# A nanobody against a Microvirga antibiotic biosynthesis monooxygenase

Target, possibly one domain of the full protein: MYVVIRKFSNMRSVPEAARRAESGIGQILRQSPGFQSYHVFDCGNGAGGSITLFDSREAALAANEKALAWVRASLADLIQGEPEITAGEVLAAVKP

Starting nanobody: DVQLVESGGGLVHPGGSLRLSCAASGRTFSRYDMGWFRQAPGKDREFVAAIIRSDGSTYYADSVQGRFTISRDNDKNSVYLQMNSLKPEDTAVYYCAAELIDLSDGTEKWTTYWGRGTQVTVSS

This is the structural model for those sequences.
């Protein structure tokens, strides 16, 4: 299982970005092979981001490419610049 | 490295059409996400369209959705932008971009190659 974290700064509205992402890219990613979960978070002070979990590194990286293209296409009014990206293999996972 | 050369720009009347081409040379073309960006005088470069290498899915800026179509031909190492129903607001220099994101050790390496651009002018 592989995680990718995208963090944006200087966003105009993290809550509006999250609403669009849930109905937009979130639904695209849910249909993608190996999908596990998608979360959008608010850091405050115009910062926020998203987390994707996929079954494999290949699936997670393919999803990341789609997520970035979607942000450029659909969130240009809310986000300027590129995210900081952190990615890695999940070594442990604990769920409810 | 990859080198990108745009062509097909020019002057067109409002409502007209143009087809931009971008020829890529160098390393394996199929490894890149391809896109088009544009820059009007006095404005920042803005996203126009992208086509994703993994499944060929396409993404468009709201301002061009339904009017522009991006496509790629891996055999010809080329990407295209069909621009229909052109408006004066579409006047800009159009840039082809090739993007590779390498996360092989969890450390992001983001590489973008740009063409020199081609001028599109939409005017009466």
């Amino acid at each position: 299982m592989y995680v990718v974290i995208r963090k944006f700064s200087n966003m105009r509205s993290v809550p509006e970005a999250a609403r669009r992402a849930e109905s937009g890219i979130g639904q695209i990613l849910r249909q993608s092979p190996g999908f596990q979960s998608y979360h959008v978070f608010d850091c405050g002070n115009g910062a926020g981001g998203s987390i994707t979990l996929f079954d494999s590194r290949e699936a997670a990286l393919a999803a990341n490419e789609k997520a970035l293209a979607w942000v450029r296409a659909s969130l240009a009014d809310l986000i300027q610049g590129e995210p900081e990206i952190t990615a890695g293999e999940v070594l442990a996972a604990v769920k409810p | 490295d990859v080198q990108l050369v745009e062509s097909g720009g020019g002057l067109v009347h409002p409502g007209g059409s143009l087809r931009l081409s971008c020829a890529a040379s160098g390393r394996t073309f199929s490894r890149y996400d391809m896109g088009w960006f544009r820059q009007a005088p006095g404005k920042d470069r803005e996203f126009v369209a992208a086509i994703i290498r993994s499944d060929g899915s396409t993404y468009y800026a709201d301002s061009v959705q339904g009017r522009f179509t991006i496509s790629r031909d891996n055999d010809k190492n080329s990407v295209y932008l069909q621009m229909n129903s052109l408006k004066p607001e579409d006047t800009a220099v159009y840039y082809c971009a090739a993007e590779l994101i390498d996360l092989s050790d969890g450390t992001e390496k983001w590489t973008t190659y740009w063409g020199r651009g081609t001028q599109v002018t939409v005017s009466s």

The site spans a helical face of the target, including Glu65, Lys66, Ala69, Trp70 and Arg72, and a neighboring strand carrying Ile85 and Ala87. The nanobody meets the helix with its CDR1 and CDR2 loops and nearby framework, while CDR3 reaches from the helix to the strand. Numbering is sequential along each chain and follows no antibody scheme.

All structures and binding changes here are computed; none is measured. Each candidate is one mutation of the running best, initially the starting nanobody.

## The edge of CDR3

The first candidate has aspartate in place of binder Ser104, which only grazes target Arg57. Against the running best, the variant is predicted to bind tighter, and it is carried forward. Asp104 makes no steady contact with the target. A negative charge near the arginine might help at a distance, but the contacts do not explain the gain.

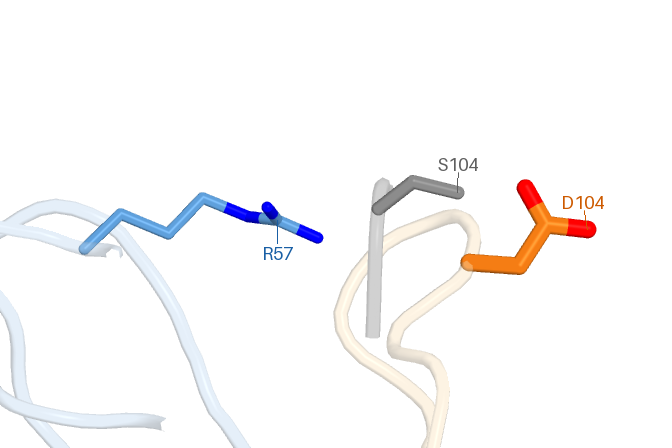
Aspartate in place of binder Ser104 near target Arg57, with the old side chain gray, the new one orange and target residues blue, as in all close-ups. Throughout, dashed lines are the polar contacts of just the one model drawn; some don't hold up in repeat predictions, and the text doesn't count them.

## CDR2 and CDR3 on the helix and strand

Next is valine in place of binder Ile52, which packs against target Glu65 and Lys66. The predicted binding verdict is unfavorable, and isoleucine stays. Val52 touches the same residues, while binder Arg53 gains packing on target Glu65 and binder Ser54 on target Ala62. The contacts show no obvious loss, though valine, one carbon smaller, may fill the space less well.

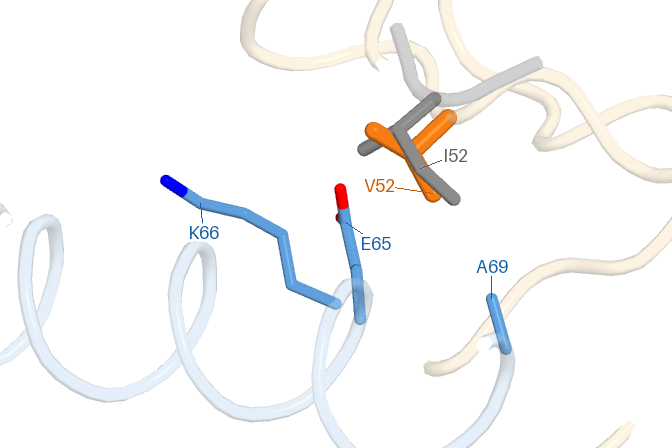
Valine in place of binder Ile52, with target Glu65, Lys66 and Ala69.

Arginine goes in place of binder Tyr59, whose ring lies against target Lys66, Ala69 and Trp70. Predicted binding trails far behind that of the running best, and the mutation is dropped. No reliable bound arrangement emerges. Arginine probably suits this spot poorly because it trades a flat ring for a flexible chain and brings positive charge toward the lysine.

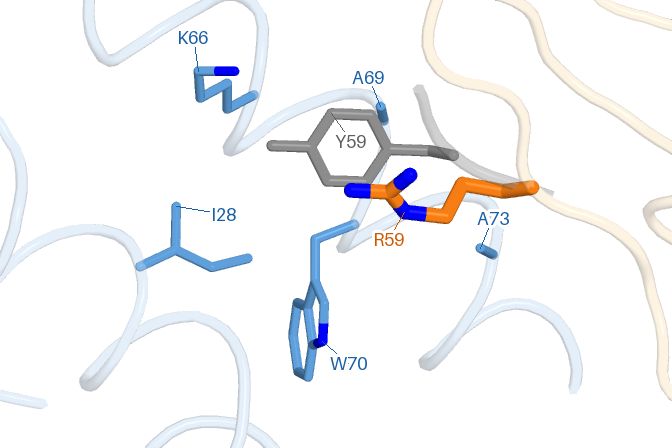
Arginine in place of binder Tyr59, with target Ile28, Lys66, Ala69, Trp70 and Ala73.

In CDR3, serine goes in place of binder Thr107, which brushes target Ile85. The modelled grip is about as tight as before, so threonine remains. Ser107 has no lasting target contact, and binder Trp110 loses its packing on Ile85. The threonine methyl group appears to contribute little.

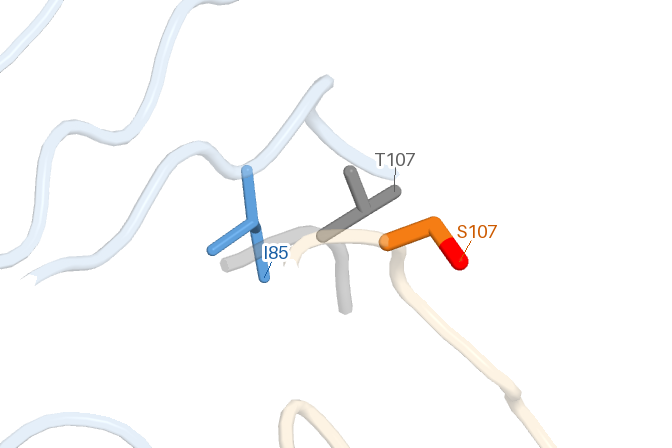
Serine in place of binder Thr107, with target Ile85.

Another candidate has aspartate in place of binder Tyr59, the ring on target Lys66, Ala69 and Trp70. Compared with the running best, it is predicted to bind far more weakly and is set aside. Its placement on the target is uncertain. Although aspartate complements the lysine's charge, it is short and polar, and likely cannot cover the alanine and tryptophan.

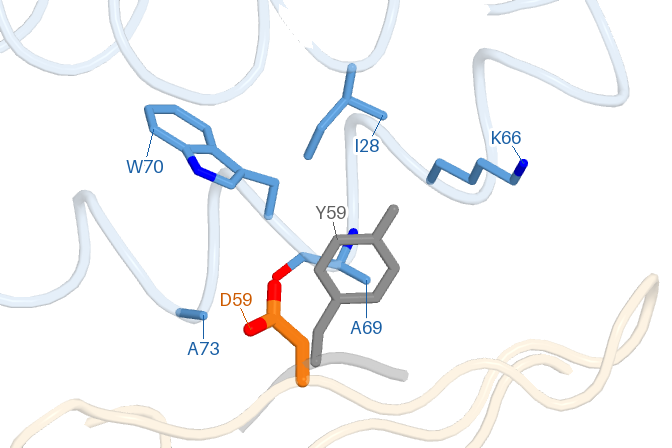
Aspartate in place of binder Tyr59, with target Ile28, Lys66, Ala69, Trp70 and Ala73.

Serine in place of binder Asp55 changes the residue that forms a salt bridge with target Lys66. The computed verdict is strongly unfavorable, and aspartate stays. The variant has no dependable docking position. Neutral serine cannot form a salt bridge, which suggests that this charge pair helps hold CDR2 on the helix.

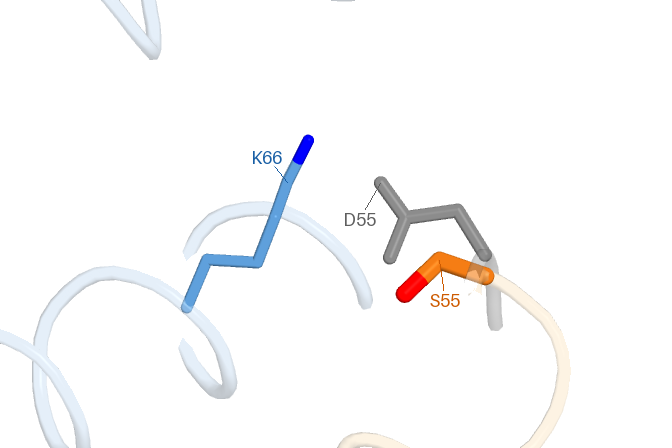
Serine in place of binder Asp55, with target Lys66 and the variant overlaid on the earlier design's pose.

Nearby, arginine goes in place of binder Ser57, which lightly touches target Lys66. Predicted binding falls far short of the running best, which stands. With no trustworthy complex to inspect, the cause is uncertain: a long side chain may crowd the site, and its positive charge may also repel the lysine.

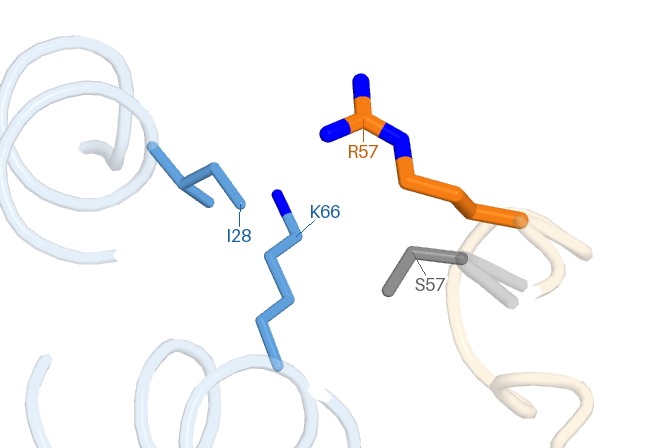
Arginine in place of binder Ser57, with target Ile28 and Lys66.

The next mutation is proline in place of binder Ala50, which just reaches target Ala69. The predicted grip is much looser than before, and alanine is kept. No convincing binding mode is found. Proline lacks a backbone amide hydrogen and restricts the chain's angles, so it may distort the base of CDR2.

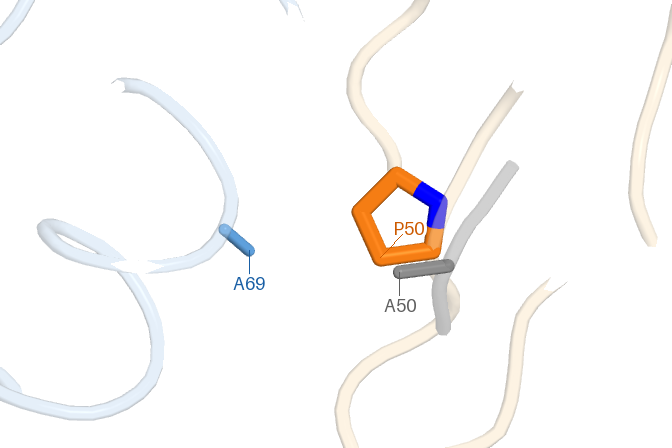
Proline in place of binder Ala50, with target Ala69.

Lysine goes in place of binder Ile52, which rests on target Glu65 and Lys66. Versus the running best, the variant is expected to bind far more weakly and is discarded. Its bound position is unresolved. Lysine could in principle pair with the glutamate, but it also brings like charge toward Lys66. Together with the valine result, this suggests a need for isoleucine's size and nonpolar character.

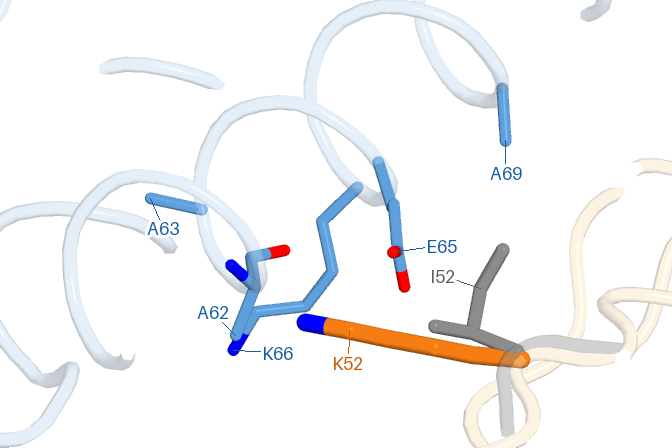
Lysine in place of binder Ile52, with target Ala62, Ala63, Glu65, Lys66 and Ala69 and the variant overlaid on the earlier design's pose.

## CDR3 along the helix

This candidate has tryptophan in place of binder Ile101, which makes only glancing contact with target Asn64 and Leu68. The predicted verdict is favorable, and the variant becomes the running best, retaining Asp104. Trp101 packs on target Leu61, Asn64, Glu65, Ile85 and Ala87 and hydrogen-bonds to the Leu61 backbone. The large indole ring plausibly fills space between helix and strand that isoleucine leaves open.

Other contacts shift too. Binder Glu108 gains a salt bridge with target Arg57 but leaves Ile85, and binder Trp110 trades target Glu82 for Glu65. Binder Phe37 gains packing on target Arg72, while binder Leu103 loses target Leu61.

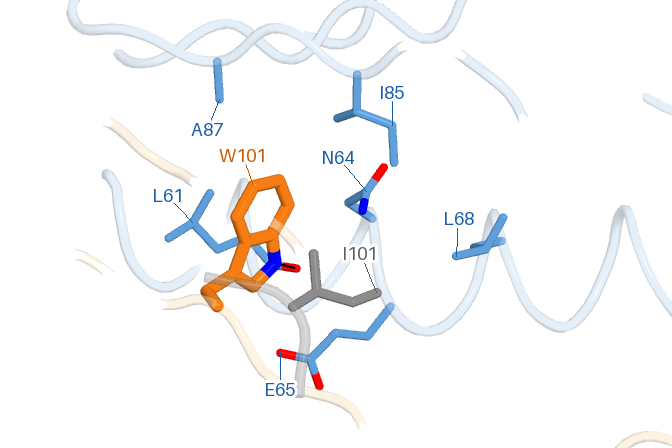
Tryptophan in place of binder Ile101, with target Leu61, Asn64, Glu65, Leu68, Ile85 and Ala87.

## CDR2 and CDR1 on the helical face

Valine goes in place of binder Ala50, still only skimming target Ala69. Predicted binding resembles that of the running best, so alanine stays. Val50 does pack on Ala69, showing that an added contact need not bring a gain. The position seems to have some spare room, which fits a backbone explanation for the proline result.

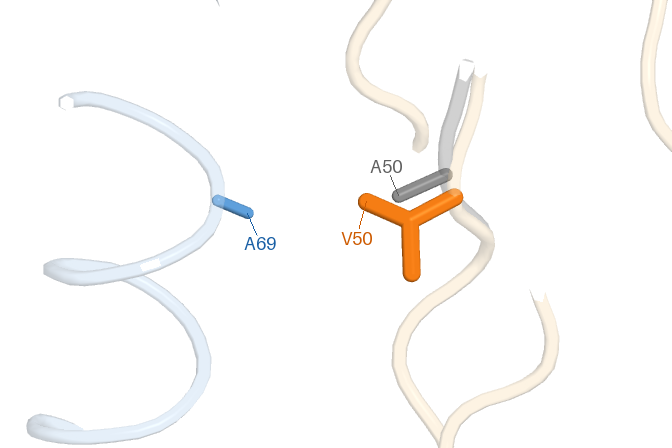
Valine in place of binder Ala50, with target Ala69.

Next comes serine in place of binder Tyr59, which now packs on target Ala69 and Trp70. The computed grip is far looser than before, and tyrosine is retained. The variant finds no reliable seat on the target. Serine offers a hydroxyl without a ring, so a hydroxyl alone is apparently not enough.

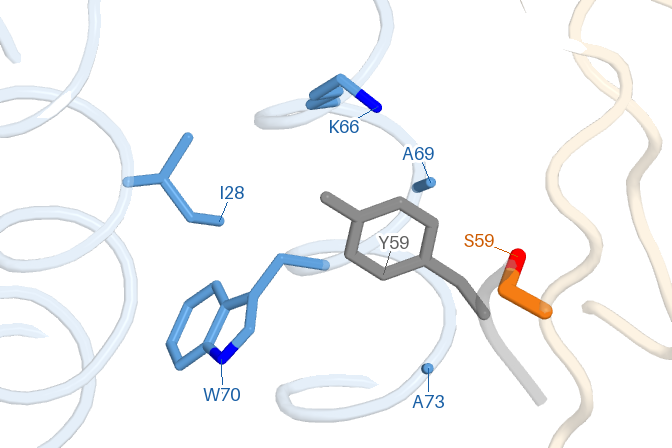
Serine in place of binder Tyr59, with target Ile28, Lys66, Ala69, Trp70 and Ala73.

Leucine in place of binder Tyr59 puts an aliphatic side chain at the same contact with target Ala69 and Trp70. Against the running best, it is predicted to bind far more weakly and is not kept. Leu59 still packs on both residues, so the contacts alone do not explain the drop. The replacements tried here all lack tyrosine's broad aromatic face, which may be what this patch requires.

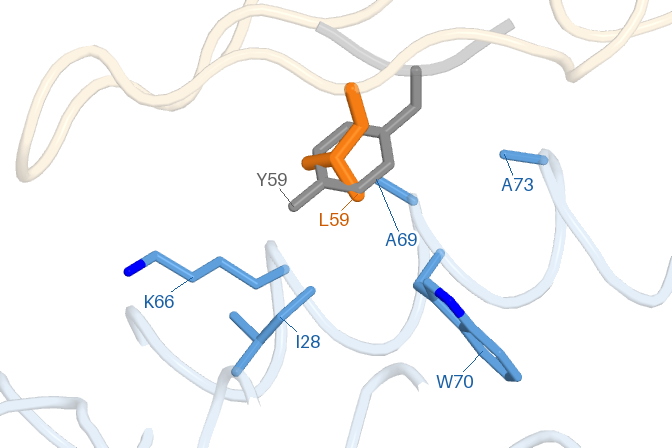
Leucine in place of binder Tyr59, with target Ile28, Lys66, Ala69, Trp70 and Ala73.

In CDR1, asparagine goes in place of binder Asp33, which packs on target Glu65 despite their like charges. The predicted verdict is neutral, and aspartate remains. Asn33 keeps the packing without the charge, but binder Glu99 now sits close to target Glu82. One repulsion may replace another, or the original may cost little.

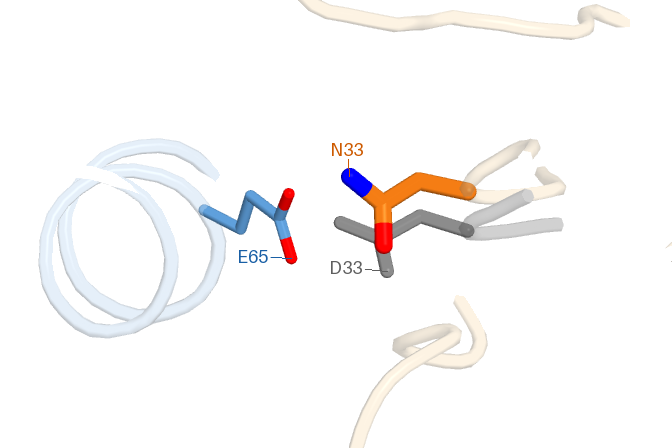
Asparagine in place of binder Asp33, with target Glu65.

Isoleucine goes in place of binder Ser57, at the fringe of target Lys66. Modelled binding lags far behind the running best, and serine stays. No credible complex results. Since uncharged isoleucine and charged arginine both fare badly, bulk or loss of the serine hydroxyl is a likelier shared cause than charge.

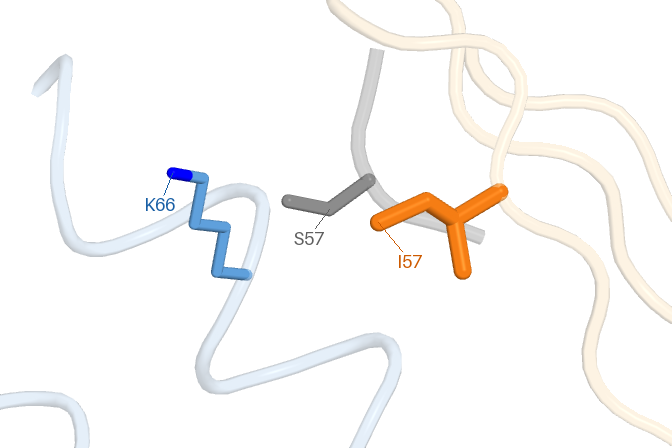
Isoleucine in place of binder Ser57, with target Lys66.

## CDR3 at the target strand

Isoleucine goes in place of binder Glu108, which hydrogen-bonds to target Tyr2, packs on Tyr2 and Ala87, and forms a salt bridge with target Arg57. The predicted grip is tighter than before, and the variant becomes the running best. Ile108 packs on target Val4, Leu61, Ile85 and Ala87, and its backbone hydrogen-bonds to that of Ile85. Binder Gly106 gains a similar backbone bond with Ala87.

Isoleucine is nonpolar and favors extended backbones, so it likely suits both this hydrophobic patch and pairing with the strand, outweighing the lost salt bridge. Meanwhile, binder Trp101 shifts off target Leu61 and Ile85 and onto Leu68, binder Leu103 regains Leu61, and binder Phe37 loses target Arg72.

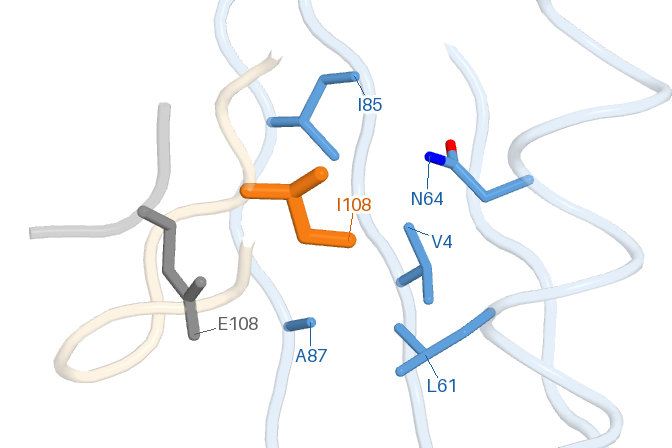
Isoleucine in place of binder Glu108, with target Val4, Leu61, Asn64, Ile85 and Ala87 and the old binder overlaid on the new pose.

Asparagine in place of binder Gly106 alters the residue whose backbone hydrogen-bonds to target Ala87. Versus the running best, the variant is predicted to bind more weakly, and glycine stays. Asn106 only grazes Ala87, and the hydrogen bond is gone. Glycine's flexibility and lack of a side chain probably let the loop approach the strand closely.

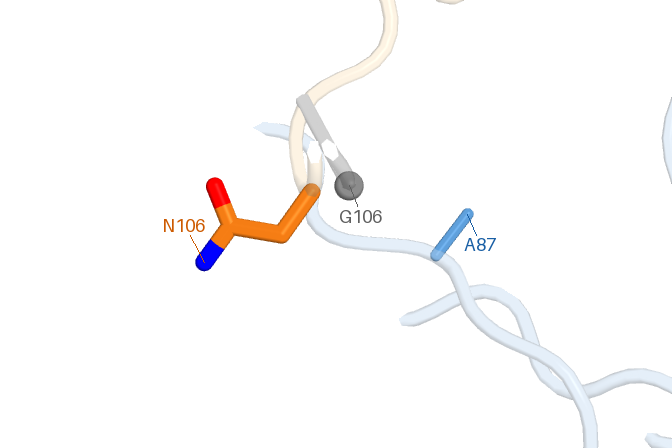
Asparagine in place of binder Gly106, with target Ala87.

## The whole interface

The best design carries Trp101, Asp104 and Ile108, all in CDR3. It is predicted to bind far better than the starting nanobody, with a confidently modelled interface.

Final nanobody: DVQLVESGGGLVHPGGSLRLSCAASGRTFSRYDMGWFRQAPGKDREFVAAIIRSDGSTYYADSVQGRFTISRDNDKNSVYLQMNSLKPEDTAVYYCAAELWDLDDGTIKWTTYWGRGTQVTVSS

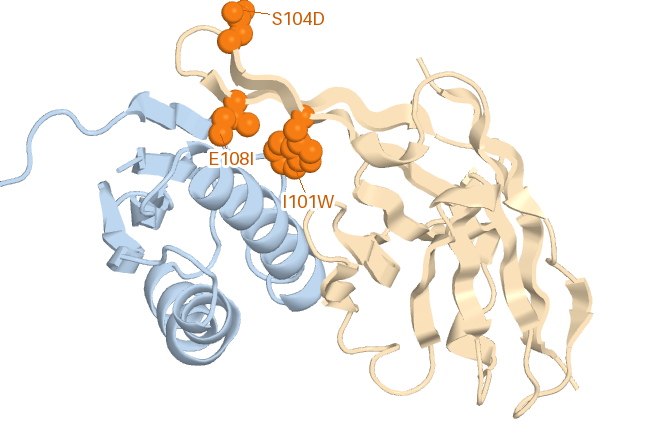
The final complex, with the target pale blue, the binder pale orange and side chains that differ from the start as orange spheres.

On the helical face, the predictions favor keeping CDR2 intact: binder Tyr59 on target Lys66, Ala69 and Trp70, binder Ile52 against target Glu65 and Lys66, and binder Asp55 paired with Lys66. Salt bridges from binder Arg53 to target Glu65 and binder Glu99 to target Arg72 persist, as does packing by binder Phe47 and Trp110, though these positions are untested.

In CDR3, the predictions favor a large aromatic at binder position 101 against the helix, a branched nonpolar side chain at 108 on the target's Val4, Leu61, Ile85 and Ala87 patch, and glycine at 106 for backbone pairing. They also favor aspartate at 104, for unclear reasons. Binder positions 33 and 107 tolerate the conservative changes tried. The changes to avoid, by these predictions, are removing the ring at binder position 59 or the charge at 55, adding bulk at 57, placing proline at 50, and introducing positive charge beside target Lys66.